Tuning an antibody Fv against a cupin domain

A glutamate on one of the target's strands sits against the antibody's third heavy-chain loop, hydrogen bonding with its backbone. The target is a cupin domain-containing protein from unclassified Acidobacteriota. Every structure and binding effect described here is predicted by computer, not measured.

Target sequence: MPGVKDASHLYEVERRAYHAERPGFRITELQISPAQTVPWHCHSNIQDTFYIIEGQLRLFLREPKEEVLLGPGDTYSVAPKRPHLVTNACNRSTTFLVLQGIGEYDYVPLVPEAH

Starting Fv: VH: QVQLQQSDAELVKPGASVKISCKASGYNFTNNDIHWVKQKPEQGLEWIGYIKPKNGATKYNEKFKGKATLTADKSSSTAYMQLNSLTSEDSAVYFCKMDAVGYWGQGTTLTVSS VL: DIVMTQSQKFMSTSLGNRVSVTCKASQNVYYSLAWFQQKPGQSPKTLIYSISFRDSGVPDRFTGSGSGTDFTLTINNVQSEDLAEYFCQQLLDIPYTFGGGTKLEIK

A model of the two together, with the target as the first chain:
Amino acid sequence: MPGVKDASHLYEVERRAYHAERPGFRITELQISPAQTVPWHCHSNIQDTFYIIEGQLRLFLREPKEEVLLGPGDTYSVAPKRPHLVTNACNRSTTFLVLQGIGEYDYVPLVPEAH
Amino acid sequence: QVQLQQSDAELVKPGASVKISCKASGYNFTNNDIHWVKQKPEQGLEWIGYIKPKNGATKYNEKFKGKATLTADKSSSTAYMQLNSLTSEDSAVYFCKMDAVGYWGQGTTLTVSS
Amino acid sequence: DIVMTQSQKFMSTSLGNRVSVTCKASQNVYYSLAWFQQKPGQSPKTLIYSISFRDSGVPDRFTGSGSGTDFTLTINNVQSEDLAEYFCQQLLDIPYTFGGGTKLEIK
């Protein structure tokens, strides 16, 4: 499964900030508009932990299938290798942290099951 | 495998209340929201609201505030919808479902007759 | 409330044909759009979520498309088991409203 180390060019966001980056661990803040998503992907080694600052996220997951609606203060953790899709679930920008670790970061794009 | 088992059909008189149950199995009940949907013959589907079993938080379609009350019992993995002050307009099939686009229960037919 | 309109209440087609069910939102709903199938006497079943992603077990002949306010569910190579009513639903803002439904008949 080929993953990339820097996914900043693979999808658009309104704003991205890095709050911490250490060997095996990072904290990224993302802000997405209602028209932006983080496409279907997984991470080979790290867990994602989402923390919502403002707005709402709807996560869709596979292996197993799951849907999660997250508002401010909510968290959700996605295990390594688990496919997930991040969508904005409200009519305004959604801002959230992604705590990533412990392990070497990558981003493995997945082929969407679209038309 | 995820399953939502709803209570049996109800025949009730106007003015009464009814409580429809939705028992979940095959997943951790507190991880996912339970939505409720009304379907009248030939009138399509109406979203009633959801409950978050994790903490009991609810959101309602304004049309159903005062009519419907959503609750959840974590110990039995069961969500409930109580419908109050029933009229013939409340006669419908009611569904629970896991999340916005997840699995659906089999439906509960409510008939309100004089 | 966001109004979801399915302008065709009934459609008829023949086996093997291609049919398109349309859905129009009263405002932009972005990716918060799903499609459901309800066969006679059954509960609805999810077909498509986030405009275009098929739910698990949904045949490839079902595809979703559209953006903004205009959305389409396309059924290629229509089969006899596709006799059903099809609903769109927006999931952007409560109340999460449904379209009025489109009944597909197969001749």
């Amino acid at each position: 499964m080929p993953g990339v180390k820097d996914a900043s060019h693979l999808y658009e966001v309104e704003r991205r900030a890095y709050h911490a980056e250490r060997p095996g661990f990072r904290i990224t803040e993302l802000q997405i508009s209602p028209a932006q998503t983080v496409p279907w992907h997984c991470h080979s080694n790290i867990q994602d932990t989402f923390y919502i600052i403002e707005g709402q996220l709807r996560l869709f997951l596979r292996e197993p299938k799951e849907e999660v609606l997250l508002g401010p203060g909510d968290t959700y953790s996605v295990a390594p290798k688990r496919p997930h899709l991040v969508t904005n679930a409200c009519n305004r920008s959604t801002t959230f942290l992604v705590l990533q670790g412990i392990g070497e970061y990558d981003y493995v794009p997945l082929v969407p099951e679209a038309h | 495998q995820v399953q939502l088992q709803q209570s049996d059909a109800e025949l009730v008189k106007p003015g009464a209340s009814v409580k429809i149950s939705c028992k979940a199995s095959g997943y951790n009940f507190t991880n996912n929201d339970i939505h409720w949907v009304k379907q009248k013959p030939e009138q399509g589907l109406e979203w009633i609201g959801y409950i978050k079993p994790k903490n009991g938080a609810t959101k309602y379609n304004e049309k159903f505030k005062g009519k419907a009350t959503l609750t959840a019992d974590k110990s039995s993995s069961t969500a409930y919808m109580q419908l109050n002050s029933l009229t013939s307009e409340d006669s419908a099939v009611y569904f629970c479902k896991m999340d916005a686009v997840g699995y659906w229960g089999q439906g509960t037919t409510l008939t309100v007759s004089s | 409330d966001i109004v979801m309109t399915q302008s065709q209440k009934f459609m008829s087609t023949s086996l093997g044909n291609r049919v398109s069910v349309t859905c129009k939102a009263s405002q932009n709903v972005y990716y918060s759009l799903a499609w459901f199938q309800q066969k006679p006497g059954q509960s609805p079943k999810t077909l498509i979520y986030s405009i275009s992603f098929r739910d698990s077990g949904v045949p490839d002949r079902f595809t979703g498309s559209g953006s903004g306010t205009d959305f389409t569910l396309t059924i290629n190579n229509v089969q006899s088991e596709d006799l059903a009513e099809y609903f769109c639903q927006q999931l952007l803002d409560i109340p999460y409203t449904f379209g009025g439904g489109t009944k597909l008949e197969i001749k």

Numbering is sequential along each chain. Binder residues are marked VH or VL, and unmarked residues belong to the target, where that glutamate is E67. Each mutant is built from and compared with the incumbent, the best design so far.

For the VH K52L mutant, predicted affinity falls sharply relative to the starting design. This CDR-H2 lysine hydrogen bonds to the backbone of L69. Leucine has no side-chain donor, which may explain why the mutant cannot be placed reliably on the target. The lysine stays.

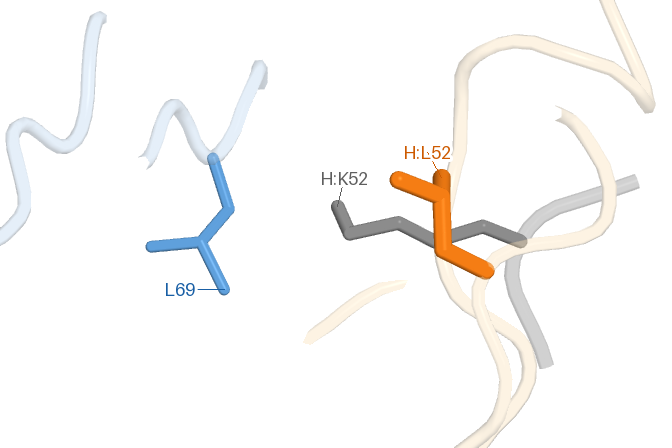
VH K52L beside target L69, with the old side chain gray, the new one orange and the target blue. The close-ups each come from a single predicted structure, whose polar contacts are dashed; a bond that most other predictions lack is treated as absent in the text.

The VL Y49L mutant is expected to bind far more weakly than the incumbent. This framework tyrosine rests against W40 and F60, and with leucine no dependable binding mode emerges. Leucine is hydrophobic too, but probably cannot replace a broad, flat ring against aromatic neighbours.

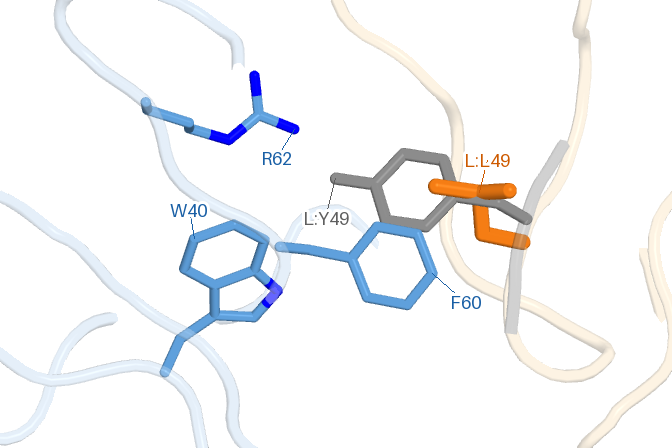
VL Y49L, laid onto the incumbent's pose, near target W40, F60 and R62.

The VL Y49M swap severely compromises predicted affinity. Again the contact with W40 and F60 gives way to an uncertain complex. Methionine's reach and flexibility seem no substitute for the ring, so the tyrosine remains.

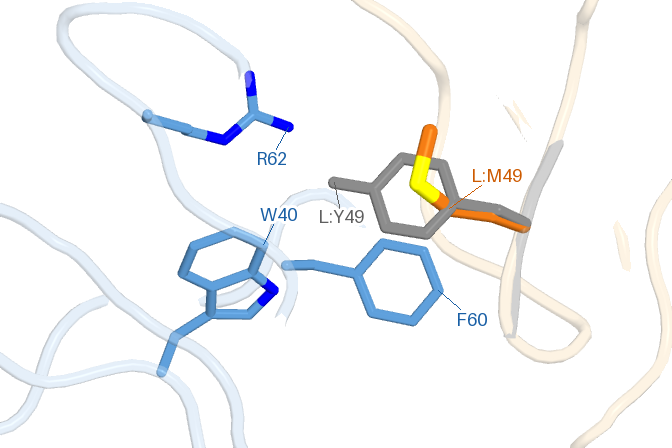
VL Y49M, overlaid on the incumbent's pose, with target W40, F60 and R62.

Here's the takeaway for VL Y96D: modelled binding deteriorates badly. The CDR-L3 tyrosine only grazes R58 and L69, and aspartate makes no lasting target contact. So small a contact change does not explain so large a loss, and the swap is dropped.

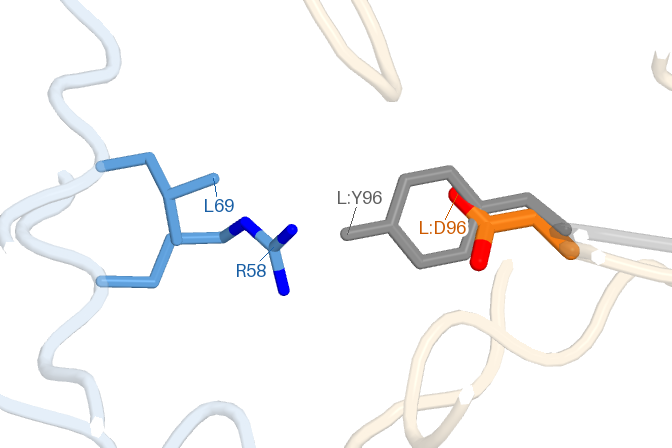
VL Y96D near target R58 and L69.

Compared with the incumbent, the binder carrying VH F29P shows a gain in predicted affinity. Neither residue at this CDR-H1 position steadily touches the target, and VH N32 loses its hydrogen bond to the E67 backbone. The contacts do not explain the gain, though proline might usefully restrict the loop. This mutant becomes the incumbent.

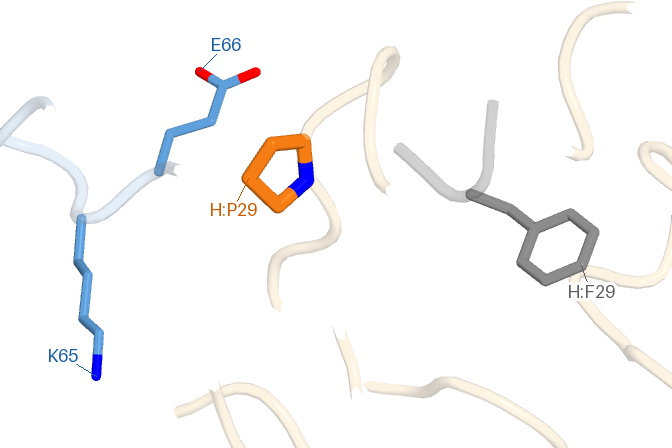
VH F29P near target K65 and E66, with the old binder laid onto the new pose.

Swapped into the incumbent, VH A100L greatly impairs computed binding. The CDR-H3 alanine hydrogen bonds to E67 through its backbone, while the leucine mutant finds no convincing placement. Leucine offers the same backbone, so its bulk is the likely problem. Alanine stays.

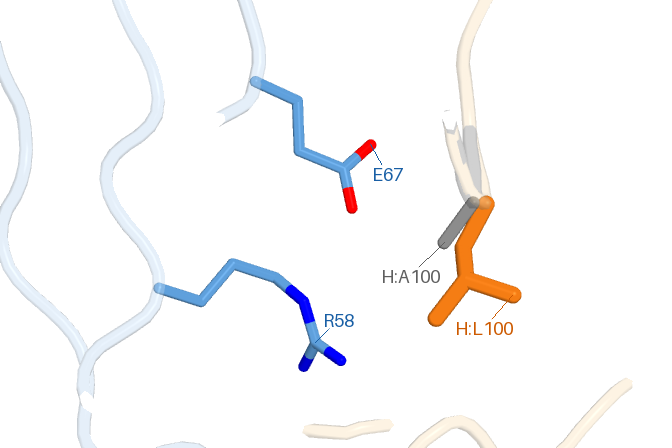
VH A100L beside target R58 and E67.

For the mutant combining VH D99G and VL F53D, predicted affinity rises. In CDR-H3, VH D99 presses a negative charge against the negative E67, whereas glycine only brushes it. In CDR-L2, VL F53 lies against W40, L85 and P112, and aspartate keeps only P112. Elsewhere, VH Y27 now meets E66, VH D33 meets L69, and VH K52 forms a salt bridge with D74. Relief of charge repulsion is a plausible cause, but neither swap is tested alone. Both enter the incumbent.

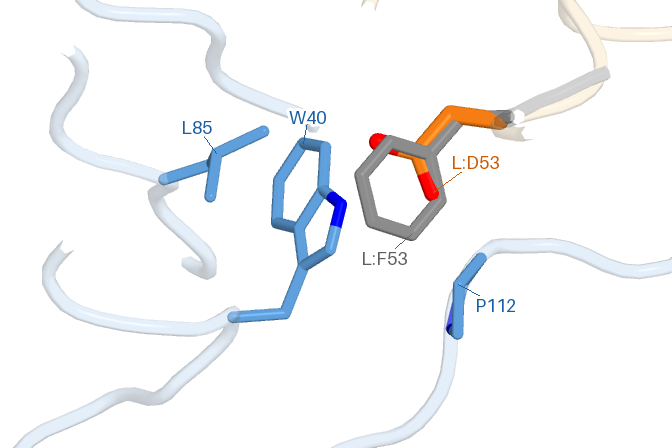
VL F53D with target W40, L85 and P112.

The mutant with VL Y49R and VL L92I is expected to bind much more weakly than the incumbent. Beforehand, the tyrosine contacts W40 and F60 and the CDR-L3 leucine contacts N91. Afterwards, the complex is too uncertain to read. The result fits the earlier VL Y49 losses, although the isoleucine may contribute. Neither is kept.

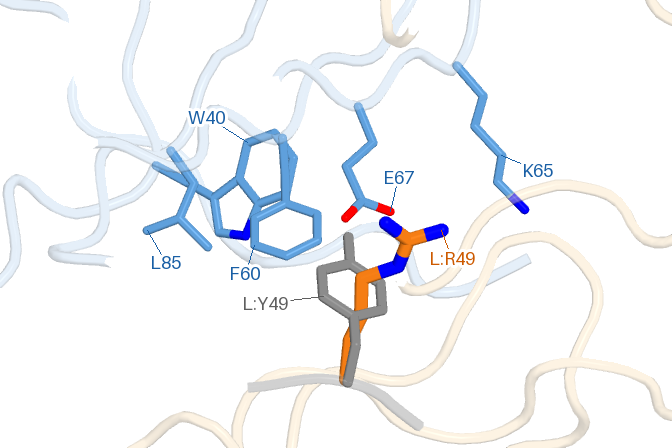
VL Y49R, laid onto the incumbent's pose, among target W40, F60, K65, E67 and L85.

Together, VL D53N and VL D55H heavily compromise predicted affinity. In the incumbent's CDR-L2, VL D53 touches P112 and VL D55 forms a salt bridge with K65, but the mutant has no trustworthy placement. Removing negative charge near that lysine may be costly, though the two effects cannot be separated. Both aspartates stay.

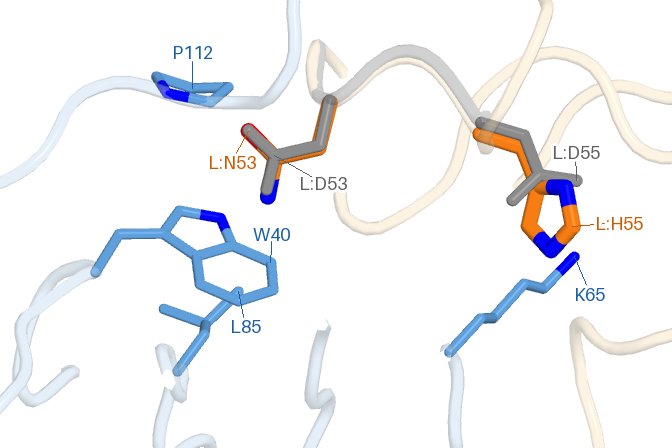
VL D53N and VL D55H, overlaid on the incumbent's pose, with target W40, K65, L85 and P112.

The takeaway for VH D33A is that modelled binding holds steady. Alanine gives up the CDR-H1 aspartate's contact with L69, and the VH G102 backbone loses its hydrogen bond to E67. These contacts appear dispensable here, but without a gain the incumbent stands.

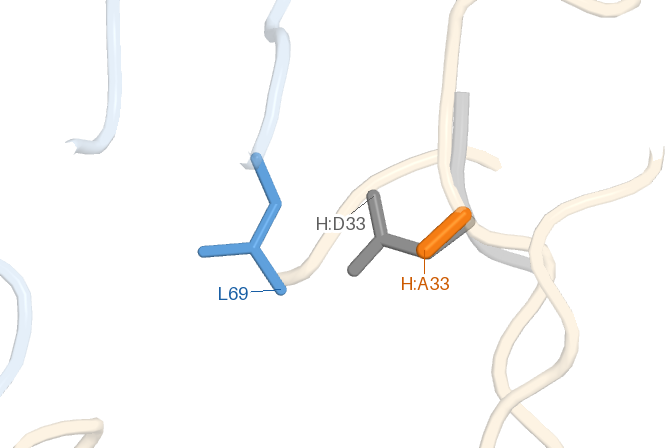
VH D33A beside target L69.

Compared with the incumbent, the binder carrying VH N31G shows essentially no change in predicted affinity. The CDR-H1 asparagine nestles against V68, L70 and Y76 and hydrogen bonds to the T75 backbone, while glycine merely skims V68 and L69. The contacts do not explain this tolerance, a reminder that a busy side chain need not be essential. The swap is not adopted.

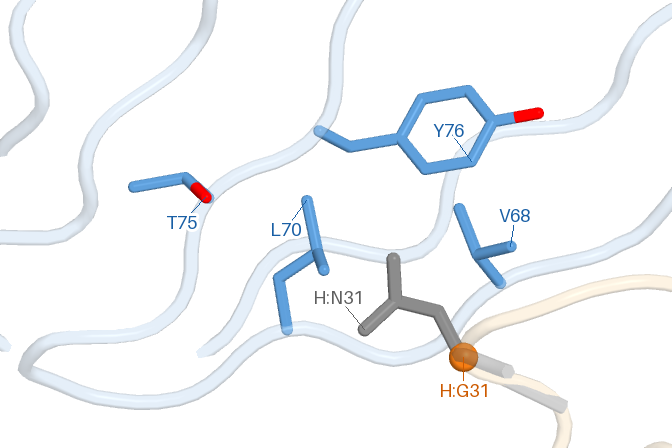
VH N31G with target V68, L70, T75 and Y76.

Introduced into the incumbent, VH K52R leaves computed binding about the same. Arginine preserves the hydrogen bond to the L69 backbone and the salt bridge with D74, although contacts from VH Y27 to E66, VH D33 to L69 and VH G102 to E67 lapse. Set beside the leucine result, this suggests that the position needs a positively charged donor. Lysine is retained.

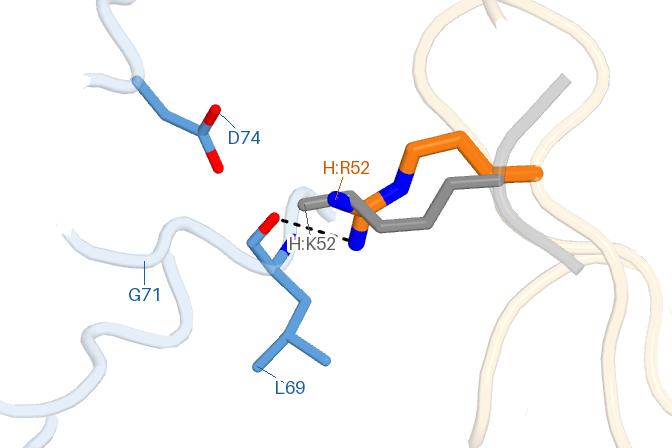
VH K52R near target L69, G71 and D74.

For the mutant pairing VH Y27K with VL L92K, predicted affinity falls steeply. The CDR-H1 tyrosine's contact with E66 disappears, and VH N31 loses touch with V68, while the new VL lysine still meets N91 as leucine does. The visible damage is on VH, but either swap could be responsible, and both are discarded.

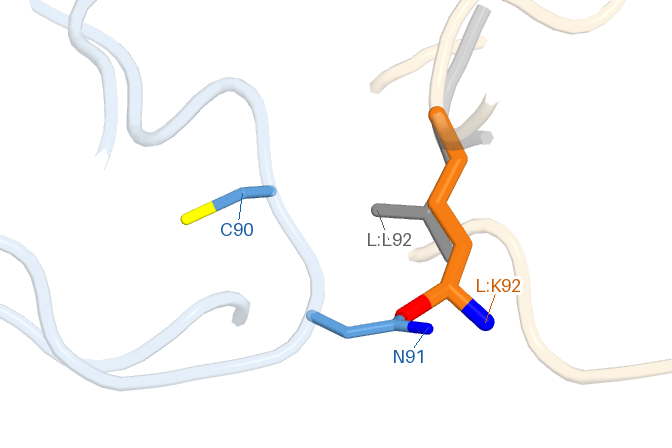
VL L92K beside target C90 and N91.

The VL S32R mutant is predicted to bind more strongly than the incumbent. The short CDR-L1 serine hardly reaches N88, whereas arginine lies against A89 and hydrogen bonds to the backbones of P34, N88 and C90. Its length and many donors probably suit this cluster of carbonyls. VL Y31 also gains packing and a hydrogen bond with Q36, and VH K54 gains a salt bridge with D74. This mutant becomes the incumbent.

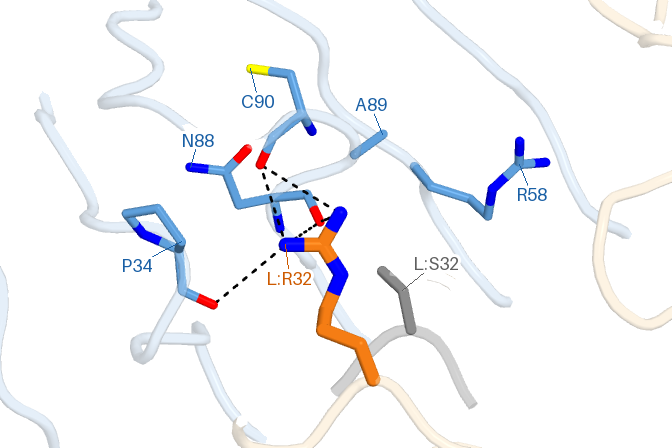
VL S32R among target P34, R58, N88, A89 and C90.

The VL Y31L swap compromises predicted affinity. This CDR-L1 tyrosine spreads over A35, Q36, T37 and T87 and hydrogen bonds to the Q36 and N88 backbones, while leucine only glances off A35 and T37. Other contacts shift: VL R32 trades its P34 bond for one to A89, VH N31 bonds to T75, VL Y49 leaves W40, and VH P29 loses a contact it has acquired with E66. Tyrosine, which seems to supply both shape and polarity, stays.

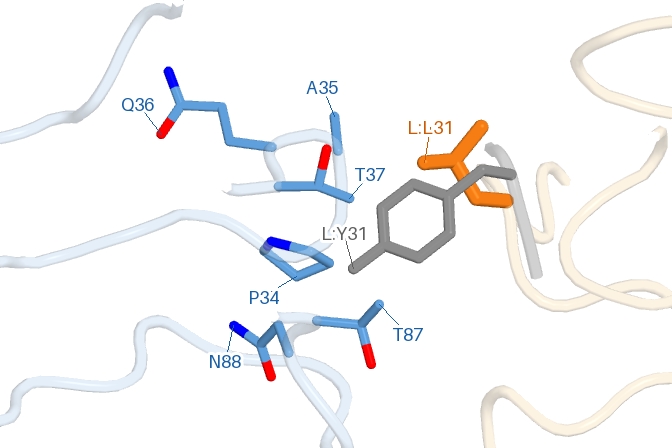
VL Y31L with target P34, A35, Q36, T37, T87 and N88.

For VH A100V, the takeaway is that expected binding holds level. Valine keeps alanine's contact with R58 and its backbone hydrogen bond to E67, and also reaches F60, to no evident benefit. The position seems to accept modest extra bulk but not leucine, although leucine is tested in an earlier incumbent. Alanine remains.

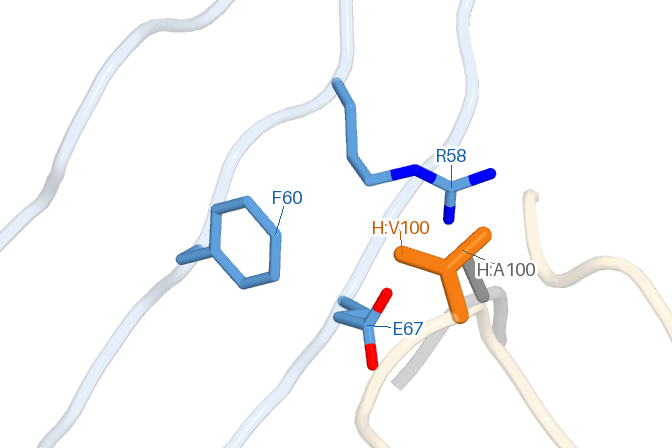
VH A100V beside target R58, F60 and E67.

The best design overall carries VH F29P, VH D99G, VL S32R and VL F53D, and is predicted to bind far better than the starting Fv.

Final sequence: VH: QVQLQQSDAELVKPGASVKISCKASGYNPTNNDIHWVKQKPEQGLEWIGYIKPKNGATKYNEKFKGKATLTADKSSSTAYMQLNSLTSEDSAVYFCKMGAVGYWGQGTTLTVSS VL: DIVMTQSQKFMSTSLGNRVSVTCKASQNVYYRLAWFQQKPGQSPKTLIYSISDRDSGVPDRFTGSGSGTDFTLTINNVQSEDLAEYFCQQLLDIPYTFGGGTKLEIK

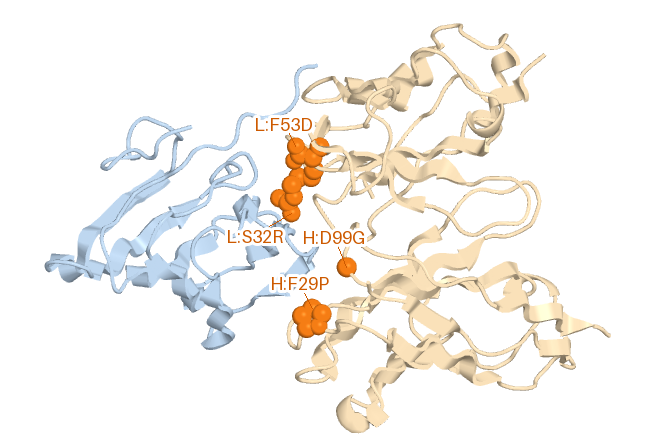
The final complex, with the target pale blue, the binder pale orange and the side chains that differ from the start as orange spheres.

On VL, the predictions favor tyrosine at 49 against W40 and F60, tyrosine at 31 across A35 to T37, and arginine at 32 reaching the backbone around N88. They also favor aspartates at VL 53 and 55, which in the final model bond to W40 and pair with K65 respectively, though that evidence comes from paired swaps. On VH, they favor lysine or arginine at 52 for L69 and D74, and a compact alanine or valine at 100, where the CDR-H3 backbone holds E67. Glycine at VH 99 is supported only alongside VL F53D. Proline at VH 29 and tyrosine at VL 96 are preferred for reasons the contacts leave unclear.

The predictions argue against aliphatic replacements for VL Y31 and VL Y49, leucine at VH 52 or 100, aspartate at VL 96, and lysines at VH 27 and VL 92 together. More tentatively, they discourage an acid at VH 99, right beside E67.